A methionine on a β-strand of the target, a bacterial BFN domain-containing protein, lay at the heart of the site, with helices and a short loop completing the surface around it. Against this surface, a 67-residue minibinder was mutated step by step. Every effect on binding described here was a computational judgment drawn from modelled structures, with nothing measured.

Target sequence: MNTSVIQVTVKGVMPTVNGCAVFLGNDDKVFVIYVDHSVGNAISMAINGVKKERPLTHDLISSMLIGLEAKISRIVINDKQESTFFARIFIEMSNEVDTKIIELDARPSDSIVLSLQNNVPIYVAEQVFTTTEDMSSILERVLKQQSDEQEGK

Starting binder: RDYFILKPKLDDDGNVIYIIETEKDFKAAILFLREELGDKELAEEIEKSWEENKDKDDKEVYFYVPQ

Folding the sequences together gives this model.
Amino acid sequence: MNTSVIQVTVKGVMPTVNGCAVFLGNDDKVFVIYVDHSVGNAISMAINGVKKERPLTHDLISSMLIGLEAKISRIVINDKQESTFFARIFIEMSNEVDTKIIELDARPSDSIVLSLQNNVPIYVAEQVFTTTEDMSSILERVLKQQSDEQEGK
Amino acid sequence: RDYFILKPKLDDDGNVIYIIETEKDFKAAILFLREELGDKELAEEIEKSWEENKDKDDKEVYFYVPQ
């Protein structure tokens, strides 16, 4: 199939009153998705290596996959309708006889947490990436304020 | 990797808090919230926490994620 994807990483997370802004992108462009506080906190903790005392739902999901001898291979943010983003999680499930690829519809927020926990790549469909607003200038201003240095980007 | 991240931590009760380690981090968070997002309510909470704690030895400046 000829669907093009662009690999992205989490560039930042910022809490807000109503949730969290999660910045995704590459060297060329950064866009934002808004997620609820619980998922934003999970993303922030995963990025910063914060050790959790209580398992979160995403931790339980990862444990279930291990018990089923399945693993996430990647996630793709594959669609945007109006202001809503959609994602798919790709799961490889193997036994001694067969390997099966499973695609699940999921919220981008949950998919991002699972990607970070399982150390797998995040992709965005090219048509979705192209249509998003570029937030990179805002992120650069914030990083400059933090570093007190001029960024050459 | 260029992360714009306030540092998360768990308090003694297991609630997530965000730590503001330096004045530069404080100013960056306020810039983002007030000028780019228009999130005046959280910005005011962070400013209050900063003012209450900046003169205290060994006190972390932090805020809770709104519930």

In the starting model, binder residues F4, L6, F32 and L33 gathered around that methionine, M14. The backbone of F4 paired with target V13, while binder Y18 hydrogen-bonded to N41 and S44 on a target helix. The binder's first helix ran along another target helix, from I138 to Q146, and binder D39 met the target loop at V17. Each step altered the best binder so far, called the parent sequence, and only improvements were carried forward.

The first step paired F4H with L37V, which seemed to hurt predicted binding severely. Binder F4, in the N-terminal loop, had rested against target M14, F23 and V142, whereas L37, in the first helix, had only grazed target T16 and Y34. The variant could not be placed reliably. A polar histidine may have suited the greasy patch poorly, although the mutations were not tested apart.

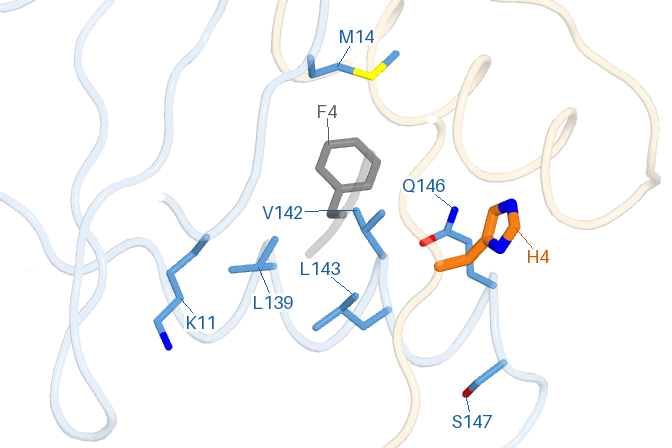
F4H, with the old side chain in gray, the new one in orange and target residues including M14, V142 and L143 in blue, overlaid on the parent's pose. These views use one predicted model apiece and draw its polar contacts as dashes; the text goes by what most predictions agree on, which may be fewer bonds.

Checked in silico, D39E looked like a wash. Glutamate in this binder loop did what aspartate had done, lying against target T16 and V17 and hydrogen-bonding to the V17 backbone. Elsewhere, some nonpolar packing appeared and the salt bridge from binder E36 to target R141 lapsed. The loop apparently accepted a carboxylate on either length of side chain, and the parent sequence stood.

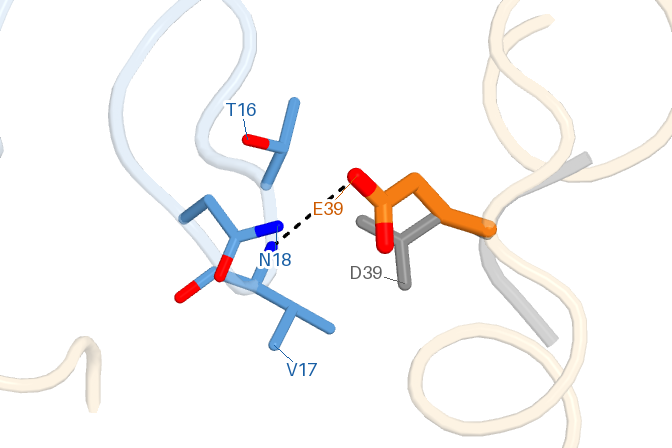
D39E beside target T16, V17 and N18.

Together, D25E and L33M were computed to be unfavorable for binding. Both lay in the binder's first helix, where D25 had hydrogen-bonded to target Q146 and L33 had leaned on target M14. No dependable arrangement of the complex emerged. Since charge and nonpolar character were preserved, side-chain length or shape probably mattered at one position or both.

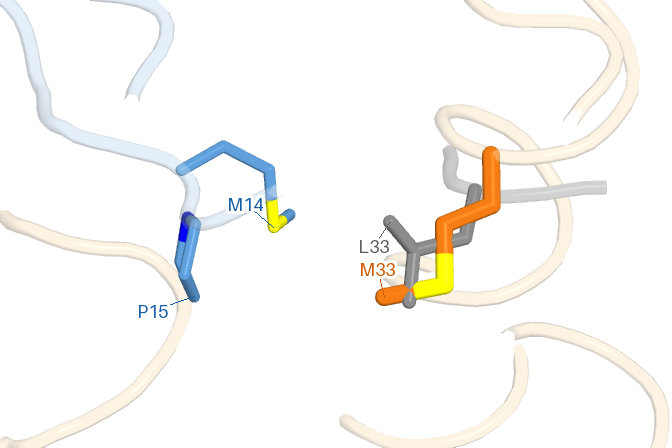
L33M near target M14 and P15.

With Y18D and V65L, predicted affinity fell sharply. Y18, on the binder's second strand, had combined its hydrogen bonds with ring packing against target P15 and S44, and V65, in the binder's tail, had touched target H37. The model left the variant's position uncertain. Aspartate lacks tyrosine's reach and broad face, making it a plausible but unproven cause.

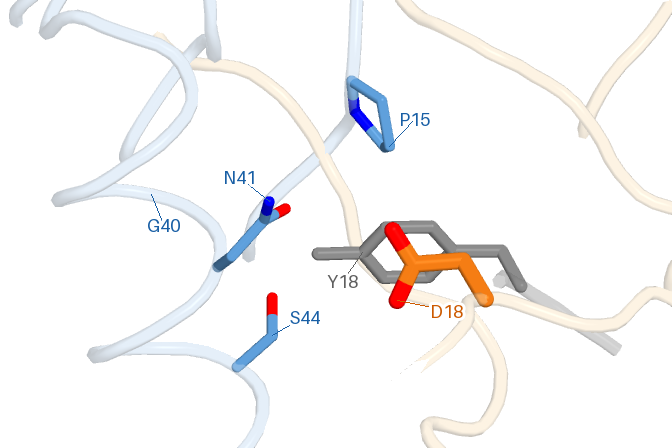
Y18D overlaid on the parent's pose, with target P15, N41 and S44.

The L33V variant was predicted to bind far less strongly than the parent sequence. Leucine had reached target M14, but with valine no convincing complex formed. Valine is shorter, branches close to the backbone and sits less comfortably in a helix, so it may have weakened either the contact or the helix presenting it. Hydrophobicity alone was evidently insufficient here.

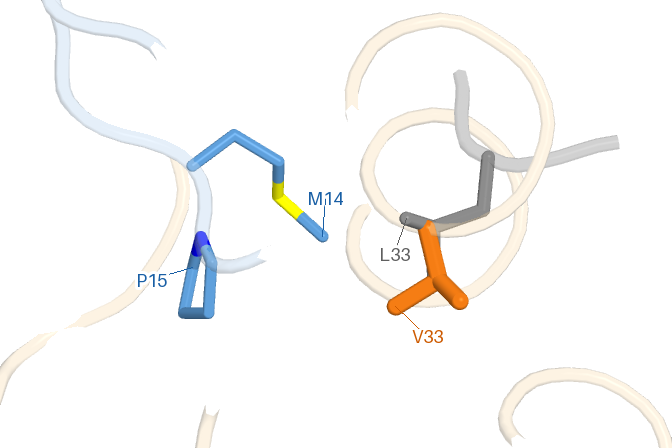
L33V overlaid on the parent's pose, with target M14 and P15.

A28L seemed not to matter for predicted binding. Alanine in the binder's first helix had nestled against target Q145 and Q146, whereas leucine met target L139. Binder F32 gained contact with target A21, but the E36 salt bridge and D39 hydrogen bond to the target disappeared. The interface appeared to absorb the bulk by rearranging, without net benefit, and alanine stayed.

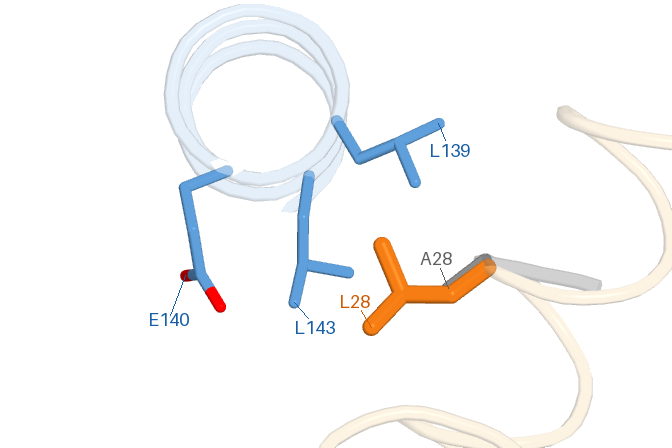
A28L near target L139, E140 and L143, with the parent overlaid on the variant's pose.

In silico, D2K looked like an upgrade. Aspartate in the binder's N-terminal loop had only brushed target K11 and L143, and lysine merely brushed L143, so direct contacts explained little. Elsewhere, binder F4 gained packing against target L143, and binder L37 against target M14, suggesting an indirect benefit. The D2K variant became the parent sequence.

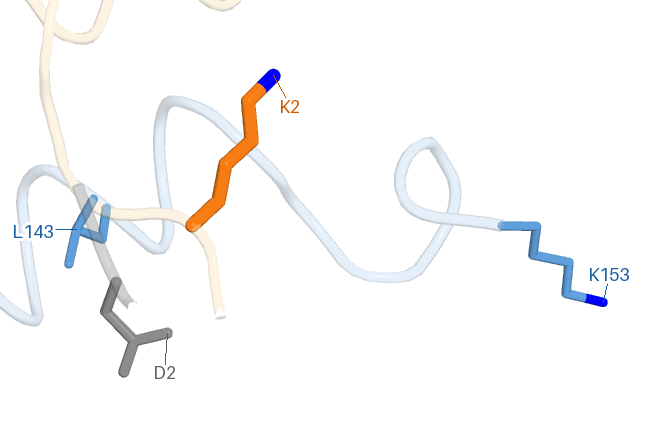
D2K with target L143 and K153.

D39N was unfavorable for modelled binding. Asparagine remained against target T16 and V17 but lost the hydrogen bond to the V17 backbone, and binder E41 and P66 also let go of V17. Given that glutamate had been tolerated, the carboxylate, a strong acceptor for a backbone NH, seemed more important than the residue's exact size.

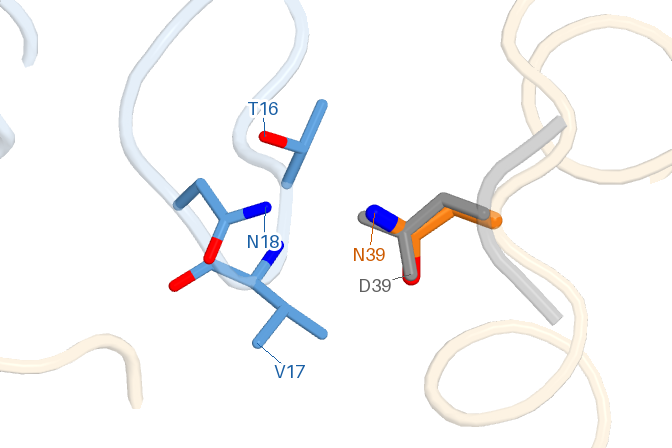
D39N beside target T16, V17 and N18.

With L33R and P66Y, the expected affinity dropped steeply. Binder L33 had lain against target M14 and T16. In the binder's tail, P66 had touched target V17 and H37, its backbone hydrogen-bonding to the latter. The variant had no trustworthy placement. A charge in a nonpolar contact, or the loss of proline's rigidity, could have been responsible.

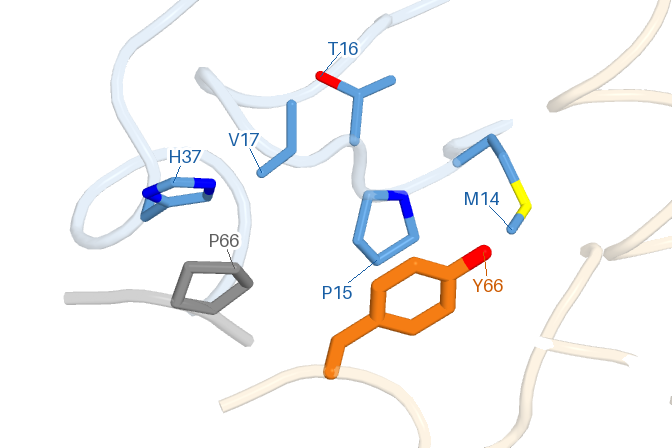
P66Y overlaid on the parent's pose, with target T16, V17 and H37.

The F32I variant was modelled as binding less strongly than the parent sequence. From the binder's first helix, isoleucine still reached target M14, F23 and V142, but no longer I138. Binder F4 also lost its backbone hydrogen bonds to target K11 and V13. The flat aromatic ring may therefore have helped seat the neighboring loop as well as covering the hydrophobic patch.

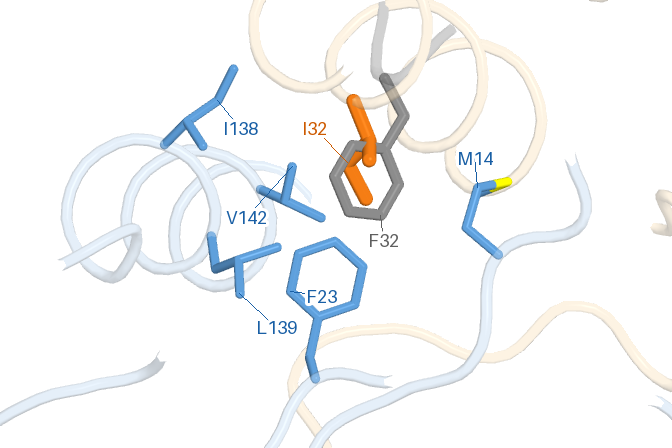
F32I among target M14, F23, I138 and V142.

The next step combined F4L and F32Y, which seemed to do great harm to predicted binding. The binder's phenylalanines had shared target M14 and V142, with F4 also reaching L143 and Q146, and F32 reaching F23 and I138. New contacts could not be assigned with confidence. Removing one ring and adding a hydroxyl to the other may have spoiled a close nonpolar fit.

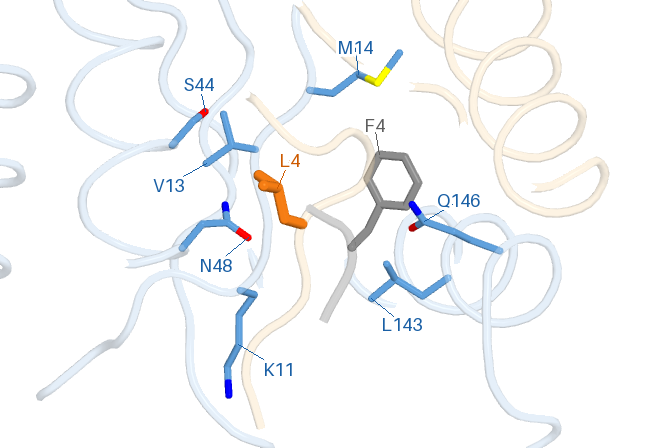
F4L with target K11, V13, M14 and L143.

Checked computationally, L33D with E41A looked like a major downgrade. Binder L33 had contacted target M14 and T16, and E41, in the second helix, had rested on target V17. No reliable complex was found. The share of E41A was unknown, but a short, charged aspartate was a poor stand-in for leucine, whose particular fit the earlier replacements had already suggested.

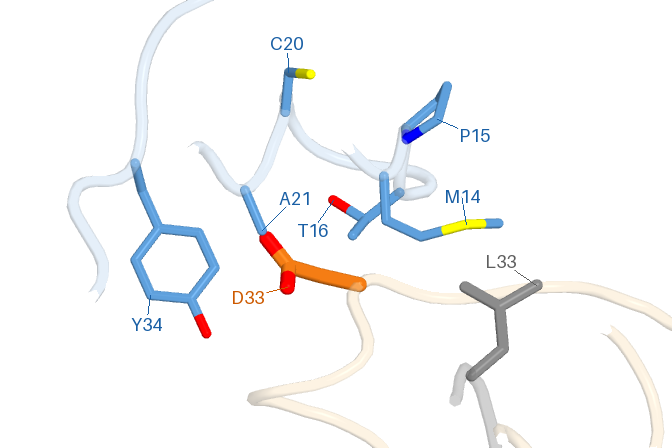
L33D overlaid on the parent's pose, with target M14, T16 and Y34.

L37M was predicted to be favorable for binding. Leucine in the binder's first helix had touched target M14, whereas methionine settled against target T16 and Y34. Binder F4 and F32 also gained contact with target F23 and A21, respectively. Methionine's longer, unbranched chain probably reached this surface more easily, and its sulfur is a good neighbor for aromatic rings. The mutation joined D2K in the parent sequence.

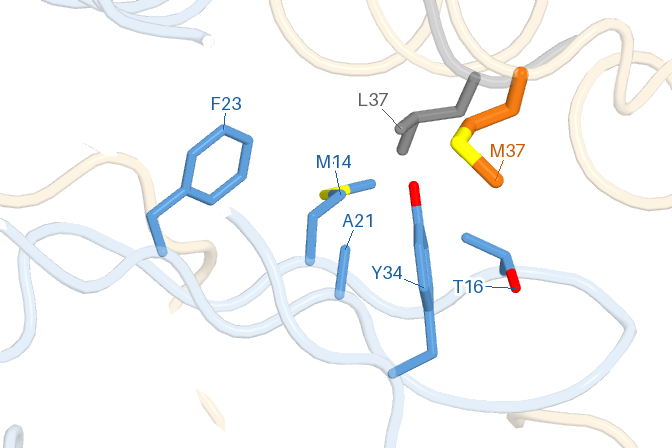
L37M among target M14, T16, F23 and Y34.

With Y18F and L42N, computed affinity plunged. Binder Y18 had packed against target P15, N41 and S44, hydrogen-bonding to N41 and S44, while L42, in the second helix, had covered target T16. The variant's binding mode was unresolved. Phenylalanine removed the bonding hydroxyl and asparagine made a nonpolar contact polar, so either could have contributed.

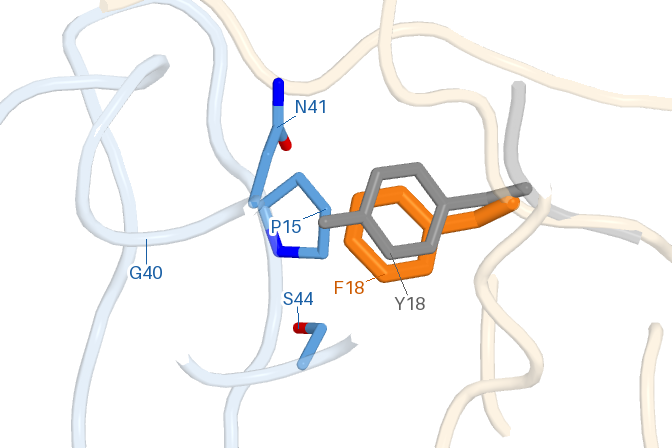
Y18F overlaid on the parent's pose, with target P15, N41 and S44.

The variant carrying I5L and D39I was expected to bind much more weakly than the parent sequence. In the binder's N-terminal loop, I5 had contacted target V13, S44 and I47, with a backbone hydrogen bond to Q146; leucine kept only I47. Binder I39 touched target T16 but lacked aspartate's bond to V17, and F4 lost its backbone pairing with the target strand. Separate anchors thus appeared to loosen together.

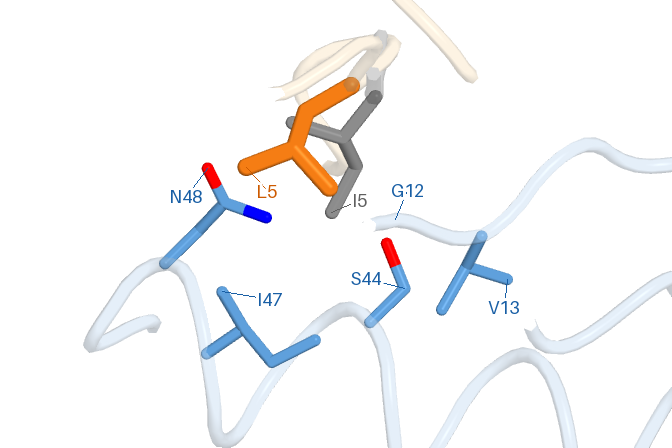
I5L near target V13, S44 and I47.

P8T with L31E seemed to hurt binding in the model. On the binder's first strand, threonine kept proline's contacts with target S44 and N48 and added hydrogen bonding to N48, but gave up M45. In the first helix, E31 lay against target V142 as leucine had, placing a charge beside a nonpolar side chain. The new hydrogen bonds apparently did not repay the poorer packing.

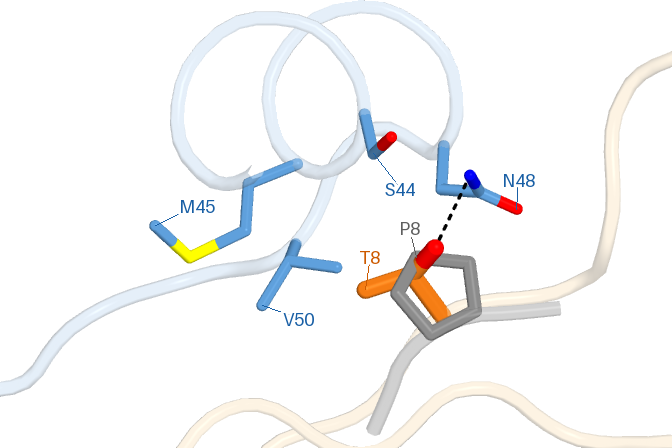
P8T beside target S44, M45 and N48.

A28G was strongly unfavorable for predicted binding. Alanine's contacts with target Q145 and Q146 vanished, leaving glycine scarcely in reach of target V142, and binder F4 lost its backbone bond to target V13. Since leucine had been tolerated, the position seemed to need a side chain, whether for contact or to steady a helix that glycine would make more flexible.

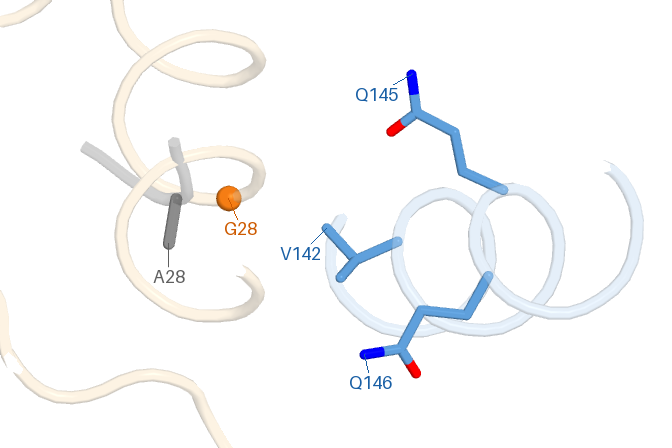
A28G facing target V142, Q145 and Q146.

With K2R and V65P, the predicted affinity rose. Binder K2 had only skimmed target K11, L143 and S147, whereas arginine hydrogen-bonded to S147. In the binder's tail, proline kept valine's contact with target P15 but not H37, and the backbone hydrogen bond to target H37 passed from binder P66 to Q67. Arginine's reach or a stiffer tail might have helped, and both mutations entered the parent sequence.

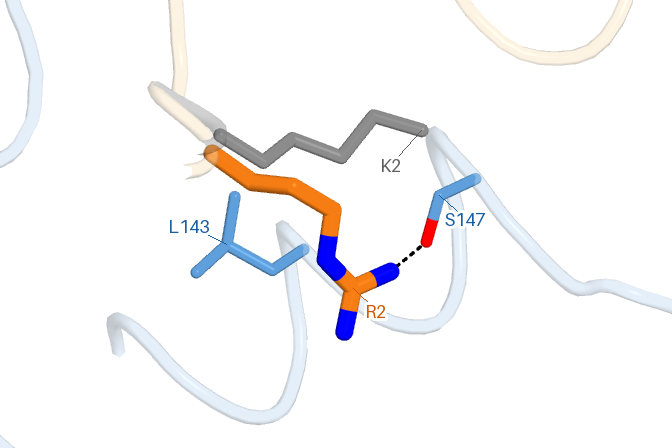
K2R with target L143 and S147.

The variant with F63Y and Q67V was computed to bind far less strongly than the parent sequence. In the binder's tail, tyrosine still lay on target P15, but valine made no lasting contact where glutamine's backbone had bonded to target H37. Binder P65 also slipped off P15. The tail may have been displaced, although these modest changes did not fully explain so large a loss.

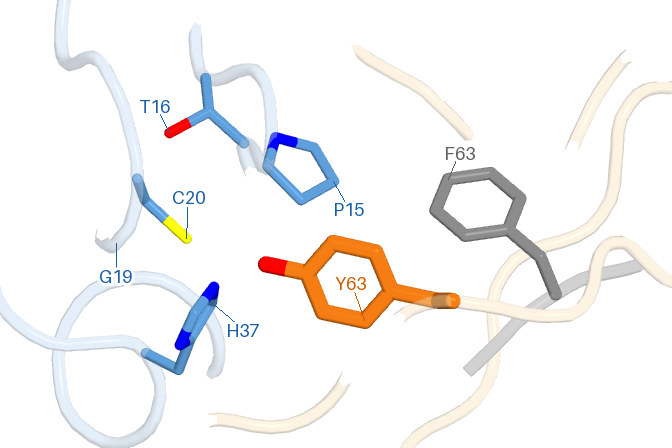
F63Y near target P15, T16 and H37, with the parent overlaid on the variant's pose.

The best design overall carried D2R (by way of lysine), L37M and V65P. Its interface was modelled with confidence, and its predicted binding was far better than that of the starting binder.

Final binder: RRYFILKPKLDDDGNVIYIIETEKDFKAAILFLREEMGDKELAEEIEKSWEENKDKDDKEVYFYPPQ

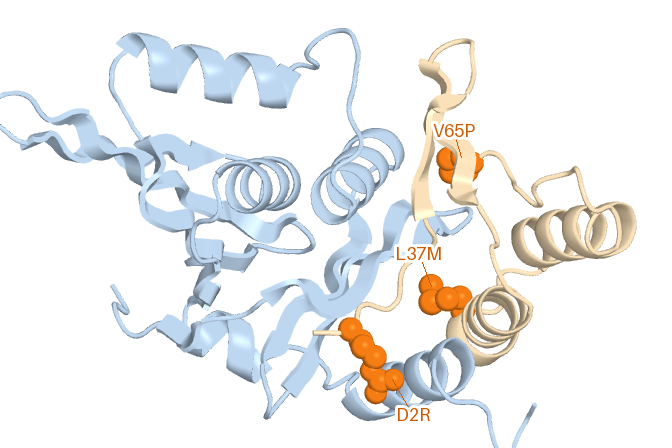
The final complex, with the target in pale blue, the binder in pale orange and side chains that differ from the start as orange spheres.

Taken together, the predictions favored a closely fitted hydrophobic cluster around target M14 and F23, built from phenylalanines at binder positions 4 and 32 and leucine at 33, with methionine at 37 extending it to target T16 and Y34. Around that cluster they favored backbone pairing with target K11 and V13, a carboxylate at binder position 39 for the backbone of target V17, and alanine or leucine at 28. Evidence from paired mutations, and therefore less certain, supported binder Y18 against target N41 and S44, along with I5 and P8 on the same target helix, arginine at position 2 and proline at 65. The predictions argued against charged or shorter side chains in the hydrophobic cluster, glycine at binder position 28, a neutral residue at 39, and trading nonpolar packing for extra hydrogen bonds.